Mutations in a minibinder against a bacterial HPF/RaiA family ribosome-associated protein

The binder covers a mostly helical surface of its target, an HPF/RaiA family ribosome-associated protein. This surface includes a hydrophobic patch, a cluster of basic side chains and a stretch of acidic and polar ones. All structures and effects described here come from computation, and none has been measured.

Target sequence: MNLKIVVRSHSDFSPILEDYLRKKVERLEHFNNQEVFDVEAILSEEGHQKVVELITRLKGKEMFARADAIEFQAAIDEAQQRLKAQLEKYFKKKIDLKRRG

Starting binder sequence: GVRALRERVYATQAALSPPPSRYSDDPRYRAIRENYQIGREKASFLAMEFVDDAEDNPDDPELRERRAREVDELFERMVAARRRFVERVREAFA

Co-folded model of the target and the binder:
Amino acid sequence: MNLKIVVRSHSDFSPILEDYLRKKVERLEHFNNQEVFDVEAILSEEGHQKVVELITRLKGKEMFARADAIEFQAAIDEAQQRLKAQLEKYFKKKIDLKRRG
Amino acid sequence: GVRALRERVYATQAALSPPPSRYSDDPRYRAIRENYQIGREKASFLAMEFVDDAEDNPDDPELRERRAREVDELFERMVAARRRFVERVREAFA
Repeated sequence: MNLKIVVRSHSDFSPILEDYLRKKVERLEHFNNQEVFDVEAILSEEGHQKVVELITRLKGKEMFARADAIEFQAAIDEAQQRLKAQLEKYFKKKIDLKRRG
Repeated sequence: GVRALRERVYATQAALSPPPSRYSDDPRYRAIRENYQIGREKASFLAMEFVDDAEDNPDDPELRERRAREVDELFERMVAARRRFVERVREAFA
């Protein structure tokens, strides 16, 4: 899994936060049986909210999750949970299609 | 359940925030505060890893209980660390 990080926040990104983001995204690797290869993470601010956007591209599909929170760590966690839910649904649906016959 | 544990981690981390300080612009205070904040962030991230482990293994109640205890142990250490931070500031600016 490759992770590309884009930071559009001027003050709140640190190596510790980067490690946290990487570990949270890496927990999605169990879907990585050649289907989830790249994740792009965009960290920004809107007013007092920290915004995290996660984008992954599977063959024939793009998945996008966004969350905002007062702290980046909470926004990362929520965005990752939302992306995880989409991946679970995608792979469950793919399994069901294989069983039709 | 695990959602409640996750929310408790965020609430506890917020409660561990440094109190407001009239020394907030002082470089010496900022160094002391930054050192505490690094420890607080690391503990929060580790606590959330324990929560994630419990959530990802719903059929393992022993793991879930162990991770919950580890979260509690982390927060006990952070409460103590916060007290030391507050005292260190008081001693530095007394």

Initially, the binder's first helix meets target Ala74 and Asp77. Its second helix lays Phe45 over target Ile16, Leu17 and Tyr20, and presents acidic residues to target Lys23, Lys24, Arg27 and Lys84. Mutations are always in the binder, and each candidate is compared with the baseline, the best design up to that point.

(1) Q13D with K42R is predicted to give a much worse binder. In the baseline, binder Gln13 grazes target Gln73 and binder Lys42 rests against target Ile16. The candidate has no reliable modelled pose, so its contacts are unknown and neither mutation can be singled out. Both are discarded.

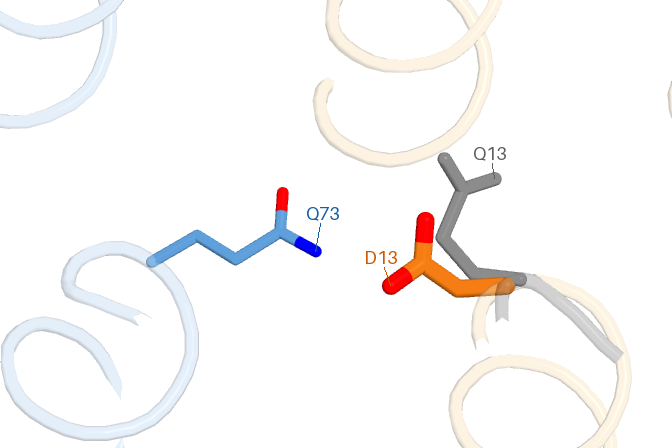
Q13D, overlaid on the baseline pose near target Gln73, with the old side chain gray, the new one orange and target residues blue. In every panel, a dashed line is a polar contact in that particular model; the discussion ignores those that don't recur across predictions.

(2) The predicted effect of Y10H on affinity is beneficial. Like tyrosine, the smaller histidine lies against target Ala74 and Asp77 and hydrogen-bonds to Asp77. Elsewhere, binder Ser17 and Arg40 engage target Glu71 and binder Arg6 reaches target Gln81, while binder Asp53 and Asp56 each lose a salt bridge. The gain may therefore reflect a shift in seating. Y10H enters the baseline.

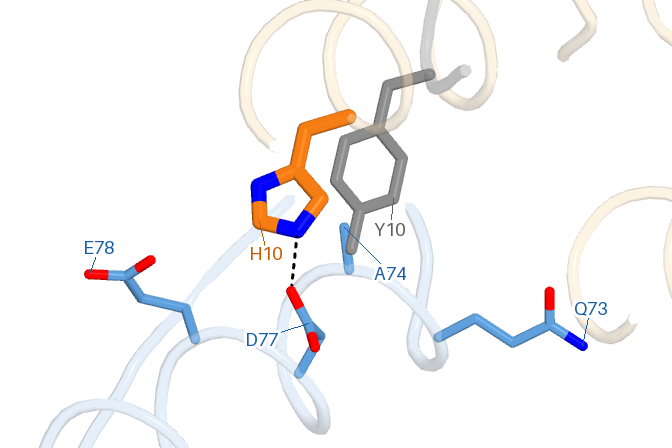
Y10H beside target Gln73, Ala74, Asp77 and Glu78.

(3) R40D with E55L seems, in the prediction, to diminish affinity sharply. Baseline Arg40 forms a salt bridge with target Glu71, and binder Glu55 pairs with target Arg27 and Lys84. No dependable pose emerges for the candidate. Reversing one charge and removing the other plausibly undermines both sites, and the pair is dropped.

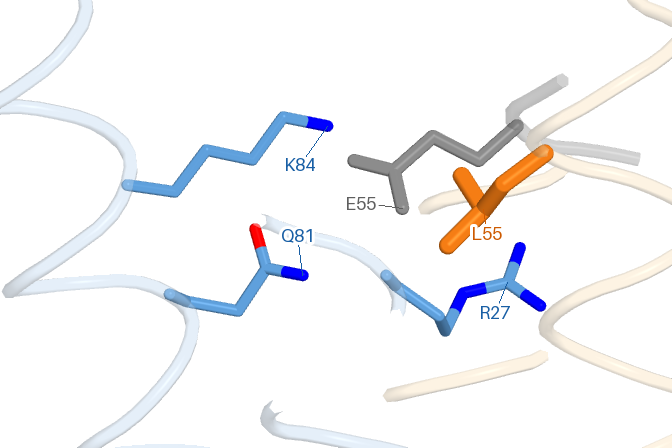
E55L with target Arg27, Gln81 and Lys84.

(4) The R40Y, E41A variant is expected to be less able to bind the target. Binder Tyr40 touches target Glu71 but cannot form arginine's salt bridge. Binder Ala41 gives up a hydrogen bond to target Ser14 and only brushes Gln73. Either lost polar contact could contribute, and the baseline stands.

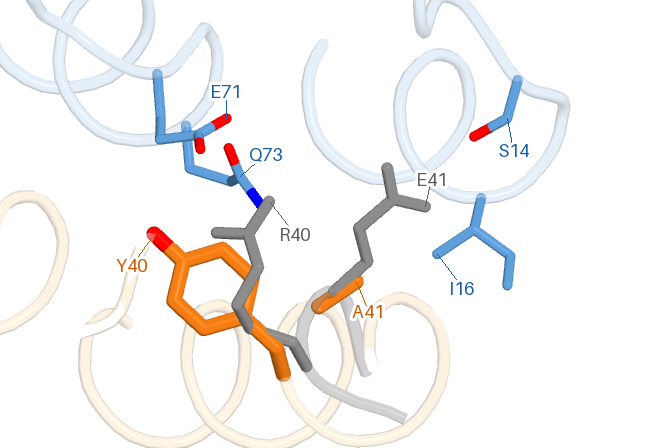
R40Y and E41A among target Ser14, Ile16, Glu71 and Gln73.

(5) E49L with E55L probably makes a worse binder, according to the prediction. Binder Leu49 trades a salt bridge with target Lys23 for packing against Tyr20 and Lys23. Binder Leu55 loses the bridges to target Arg27 and Lys84 and finds no stable partner. Although binder Asp53 and Asp56 regain their bridges, leucines appear a poor exchange for acids along this basic edge. Neither is kept.

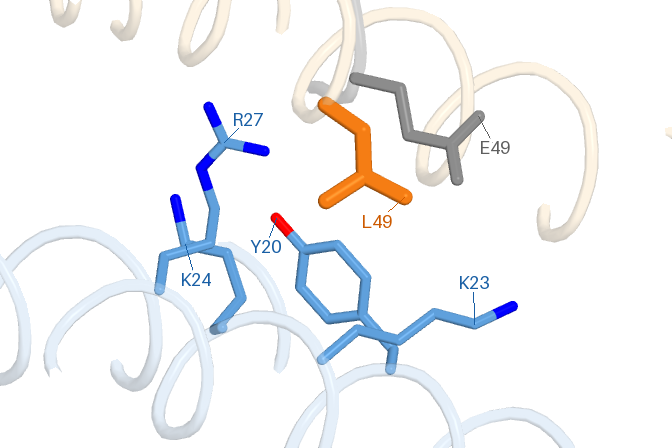
E49L with target Tyr20, Lys23, Lys24 and Arg27.

(6) For Q13R with F45M, the computed effect on affinity is favorable. Binder Gln13 made only glancing contacts, whereas Arg13 forms a salt bridge with target Glu71 and leans on Gln73. Binder Phe45 packs only against target Tyr20 in this baseline, while Met45 also reaches Ile16, Leu17 and Gln73. Both charge pairing and methionine's flexibility may help, and both mutations are carried forward.

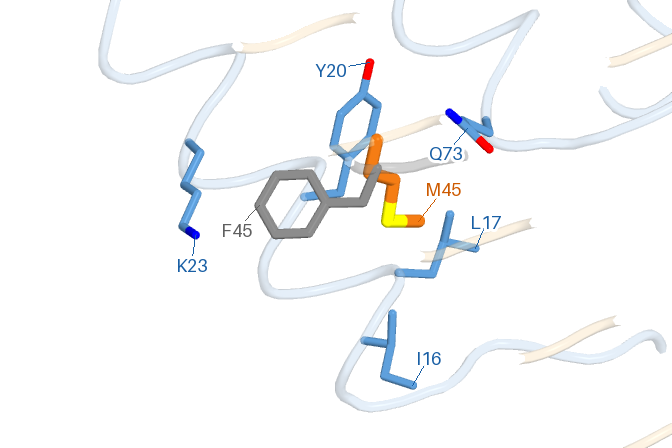
F45M with target Ile16, Leu17, Tyr20, Lys23 and Gln73.

(7) R13Y appears to lower predicted affinity. Tyrosine still contacts target Glu71, but the salt bridge and the packing against Gln73 disappear. A new hydrogen bond from binder Ser44 to target Gln73 does not seem to compensate. This single mutation suggests that a long, positive side chain suits position 13, and Arg13 stays.

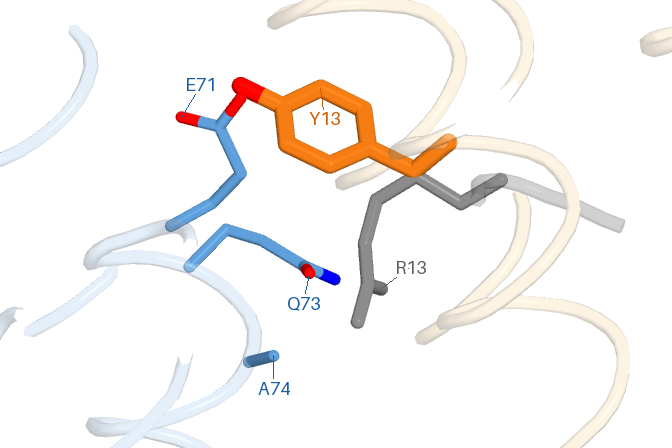
R13Y beside target Glu71, Gln73 and Ala74.

(8) M48K is predicted to leave the binder far less able to bind. Binder Met48 lies against target Tyr20 and Asp77, and with lysine there the complex cannot be modelled with confidence. The nearby aspartate might seem a good partner, but the likely cost is a charge placed in a packed site close to target Lys24. Met48 is retained.

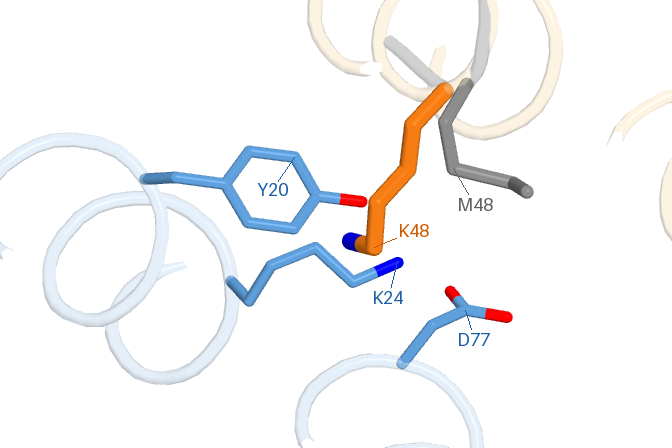
M48K, overlaid on the baseline pose, with target Tyr20, Lys24 and Asp77.

(9) E41L with E55L is modelled as a probable loss of affinity. Binder Leu41 packs against target Ile16, which glutamate only skimmed. Binder Leu55, however, forfeits a hydrogen bond to target Gln81 and a salt bridge to Lys84, and binder Arg6 loses its bridge to target Asp77. The added hydrophobic contact apparently cannot offset these losses, and the candidate is set aside.

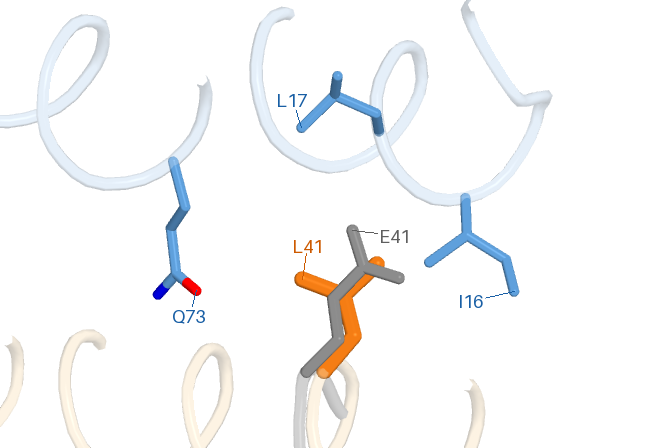
E41L with target Ile16, Leu17 and Gln73.

(10) The expected effect of D52A on affinity is strongly detrimental. Binder Asp52 forms salt bridges with target Lys24 and Arg27, and also holds Arg27 through packing and a backbone hydrogen bond. With alanine, no trustworthy pose is found. The aspartate thus looks like a central anchor, despite lying near the like-charged target Asp77, and it remains.

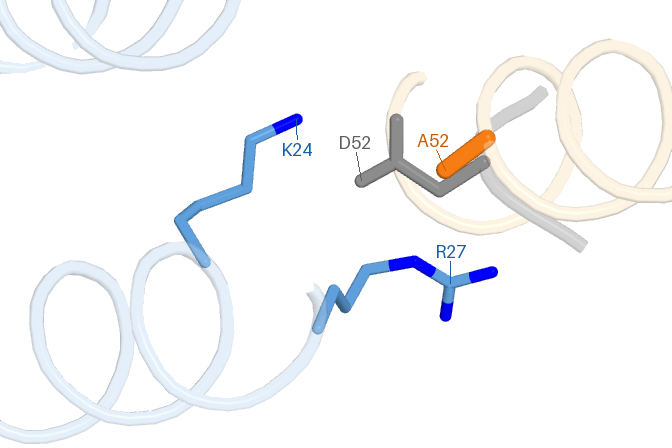
D52A beside target Lys24 and Arg27.

(11) E41D with E55D seems to leave predicted affinity intact. Binder Asp55 preserves the hydrogen bond to target Gln81 and the salt bridge to Lys84, so the shorter acid appears adequate. Binder Asp41 and Ser44 gain hydrogen bonds to target Gln73 without evident benefit. The baseline is unchanged.

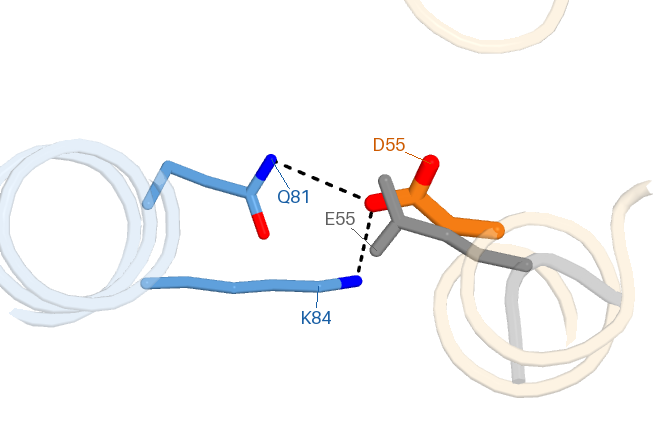
E55D with target Gln81 and Lys84.

(12) The K42L, E55Q variant is computed to be better able to bind the target. Binder Leu42 packs against target Ile16 as lysine did, but offers a wholly nonpolar side chain. Binder Gln55 keeps the hydrogen bond to target Gln81 and loses the Lys84 salt bridge, while binder Glu49 loses its bridge to target Lys23. The contacts do not clearly explain the gain, though a better hydrophobic match is plausible. Both mutations join the baseline.

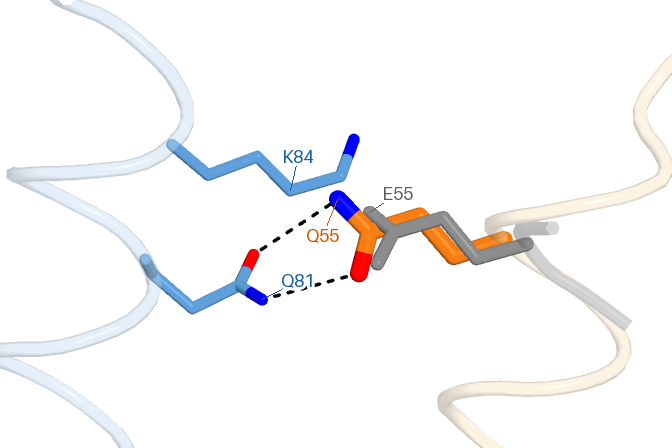
E55Q beside target Gln81 and Lys84.

(13) R6K with D52E is modelled as a far weaker binder. Baseline Arg6 forms a salt bridge with target Asp77 and packs against Asp77 and Gln81, while binder Asp52 holds target Lys24 and Arg27. Both charges are conserved, yet the pose becomes uncertain. Side-chain length or shape probably matters at one or both sites, and neither mutation is adopted.

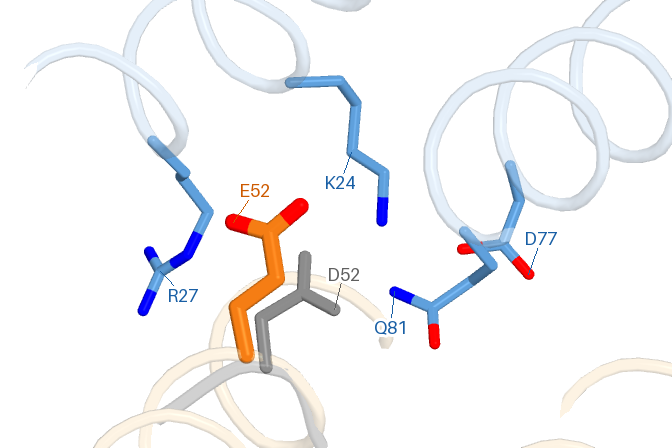
D52E, overlaid on the baseline pose, with target Lys24, Arg27, Asp77 and Gln81.

(14) For H10Y with D56N, the predicted effect on affinity is severely unfavorable. Binder His10 sits against target Ala74 and Asp77, and binder Asp56 pairs with target Arg27. The candidate yields no credible pose. Tyr10 was accommodated in the starting design, so the lost charge at position 56 may contribute, but it is not tested alone. The baseline holds.

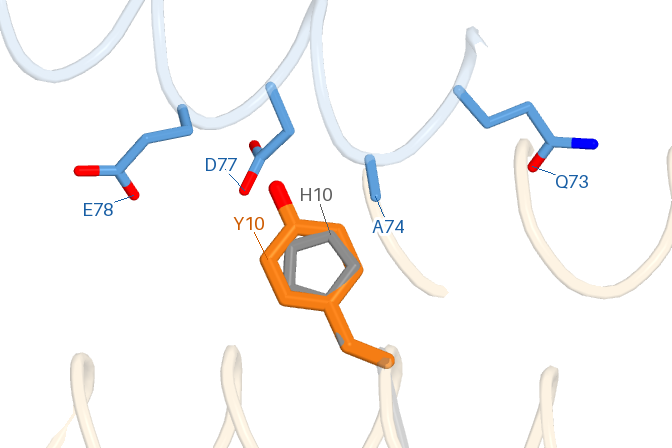
H10Y, overlaid on the baseline pose, with target Gln73, Ala74, Asp77 and Glu78.

(15) R13L with M45N appears to reduce modelled affinity greatly. Leucine cannot reproduce the salt bridge from binder Arg13 to target Glu71, and the short, polar asparagine is an unlikely substitute for binder Met45 over target Ile16, Leu17 and Tyr20. With no reliable pose, these explanations remain inferences. Both mutations are rejected.

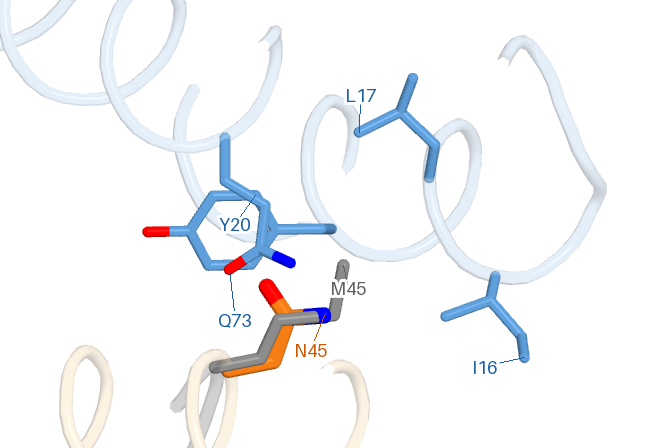
M45N, overlaid on the baseline pose, with target Ile16, Leu17, Tyr20 and Gln73.

(16) Q55R is expected to leave the binder much less able to bind. Binder Gln55 hydrogen-bonds to target Gln81, whereas the arginine variant cannot be placed with confidence. Repulsion from target Arg27 and Lys84 is a likely cause, consistent with acids and a neutral amide being accepted here. Gln55 is kept.

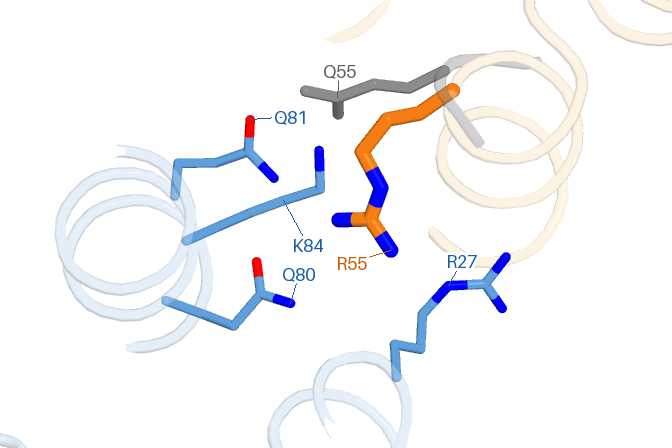
Q55R, overlaid on the baseline pose, with target Arg27, Gln80, Gln81 and Lys84.

The best design overall is candidate 12, which carries Y10H, Q13R, K42L, F45M and E55Q. Its interface is modelled with confidence, and it is predicted to bind far better than the starting design.

Final binder sequence: GVRALRERVHATRAALSPPPSRYSDDPRYRAIRENYQIGRELASMLAMEFVDDAQDNPDDPELRERRAREVDELFERMVAARRRFVERVREAFA

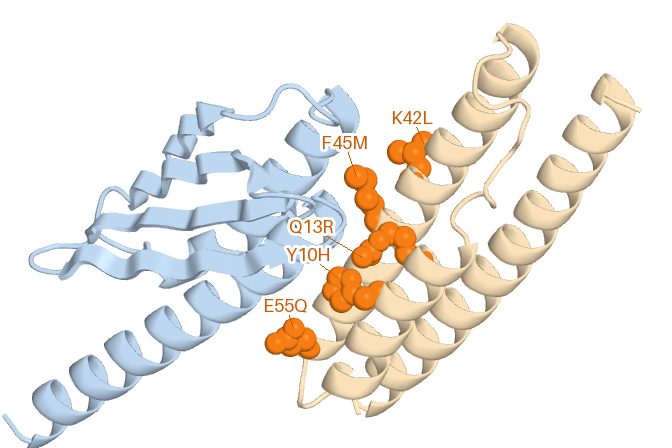
The final complex, with the target pale blue, the binder pale orange and side chains that differ from the start shown as orange spheres.

The predictions favor a binder with a nonpolar center and matched charges on either side. Binder Leu42 and Met45 cover the hydrophobic patch of target Ile16, Leu17 and Tyr20, with Met48 alongside. Binder Asp52 anchors target Lys24 and Arg27, supported at Arg27 by Asp53 and Asp56. On the acidic side, binder Arg13 and Arg40 pair with target Glu71, while binder Arg6 and His10 engage target Asp77. Position 55 suits a polar, non-basic side chain that can hydrogen-bond to target Gln81.

Single mutations argue against lysine at position 48, arginine at 55, alanine at 52 and tyrosine in place of Arg13 or His10. Paired mutations, with less certainty, argue against leucine at 55, a short polar residue at 45, removing the charge at 40 or 56, and assuming that like-charged residues are interchangeable at 6 and 52.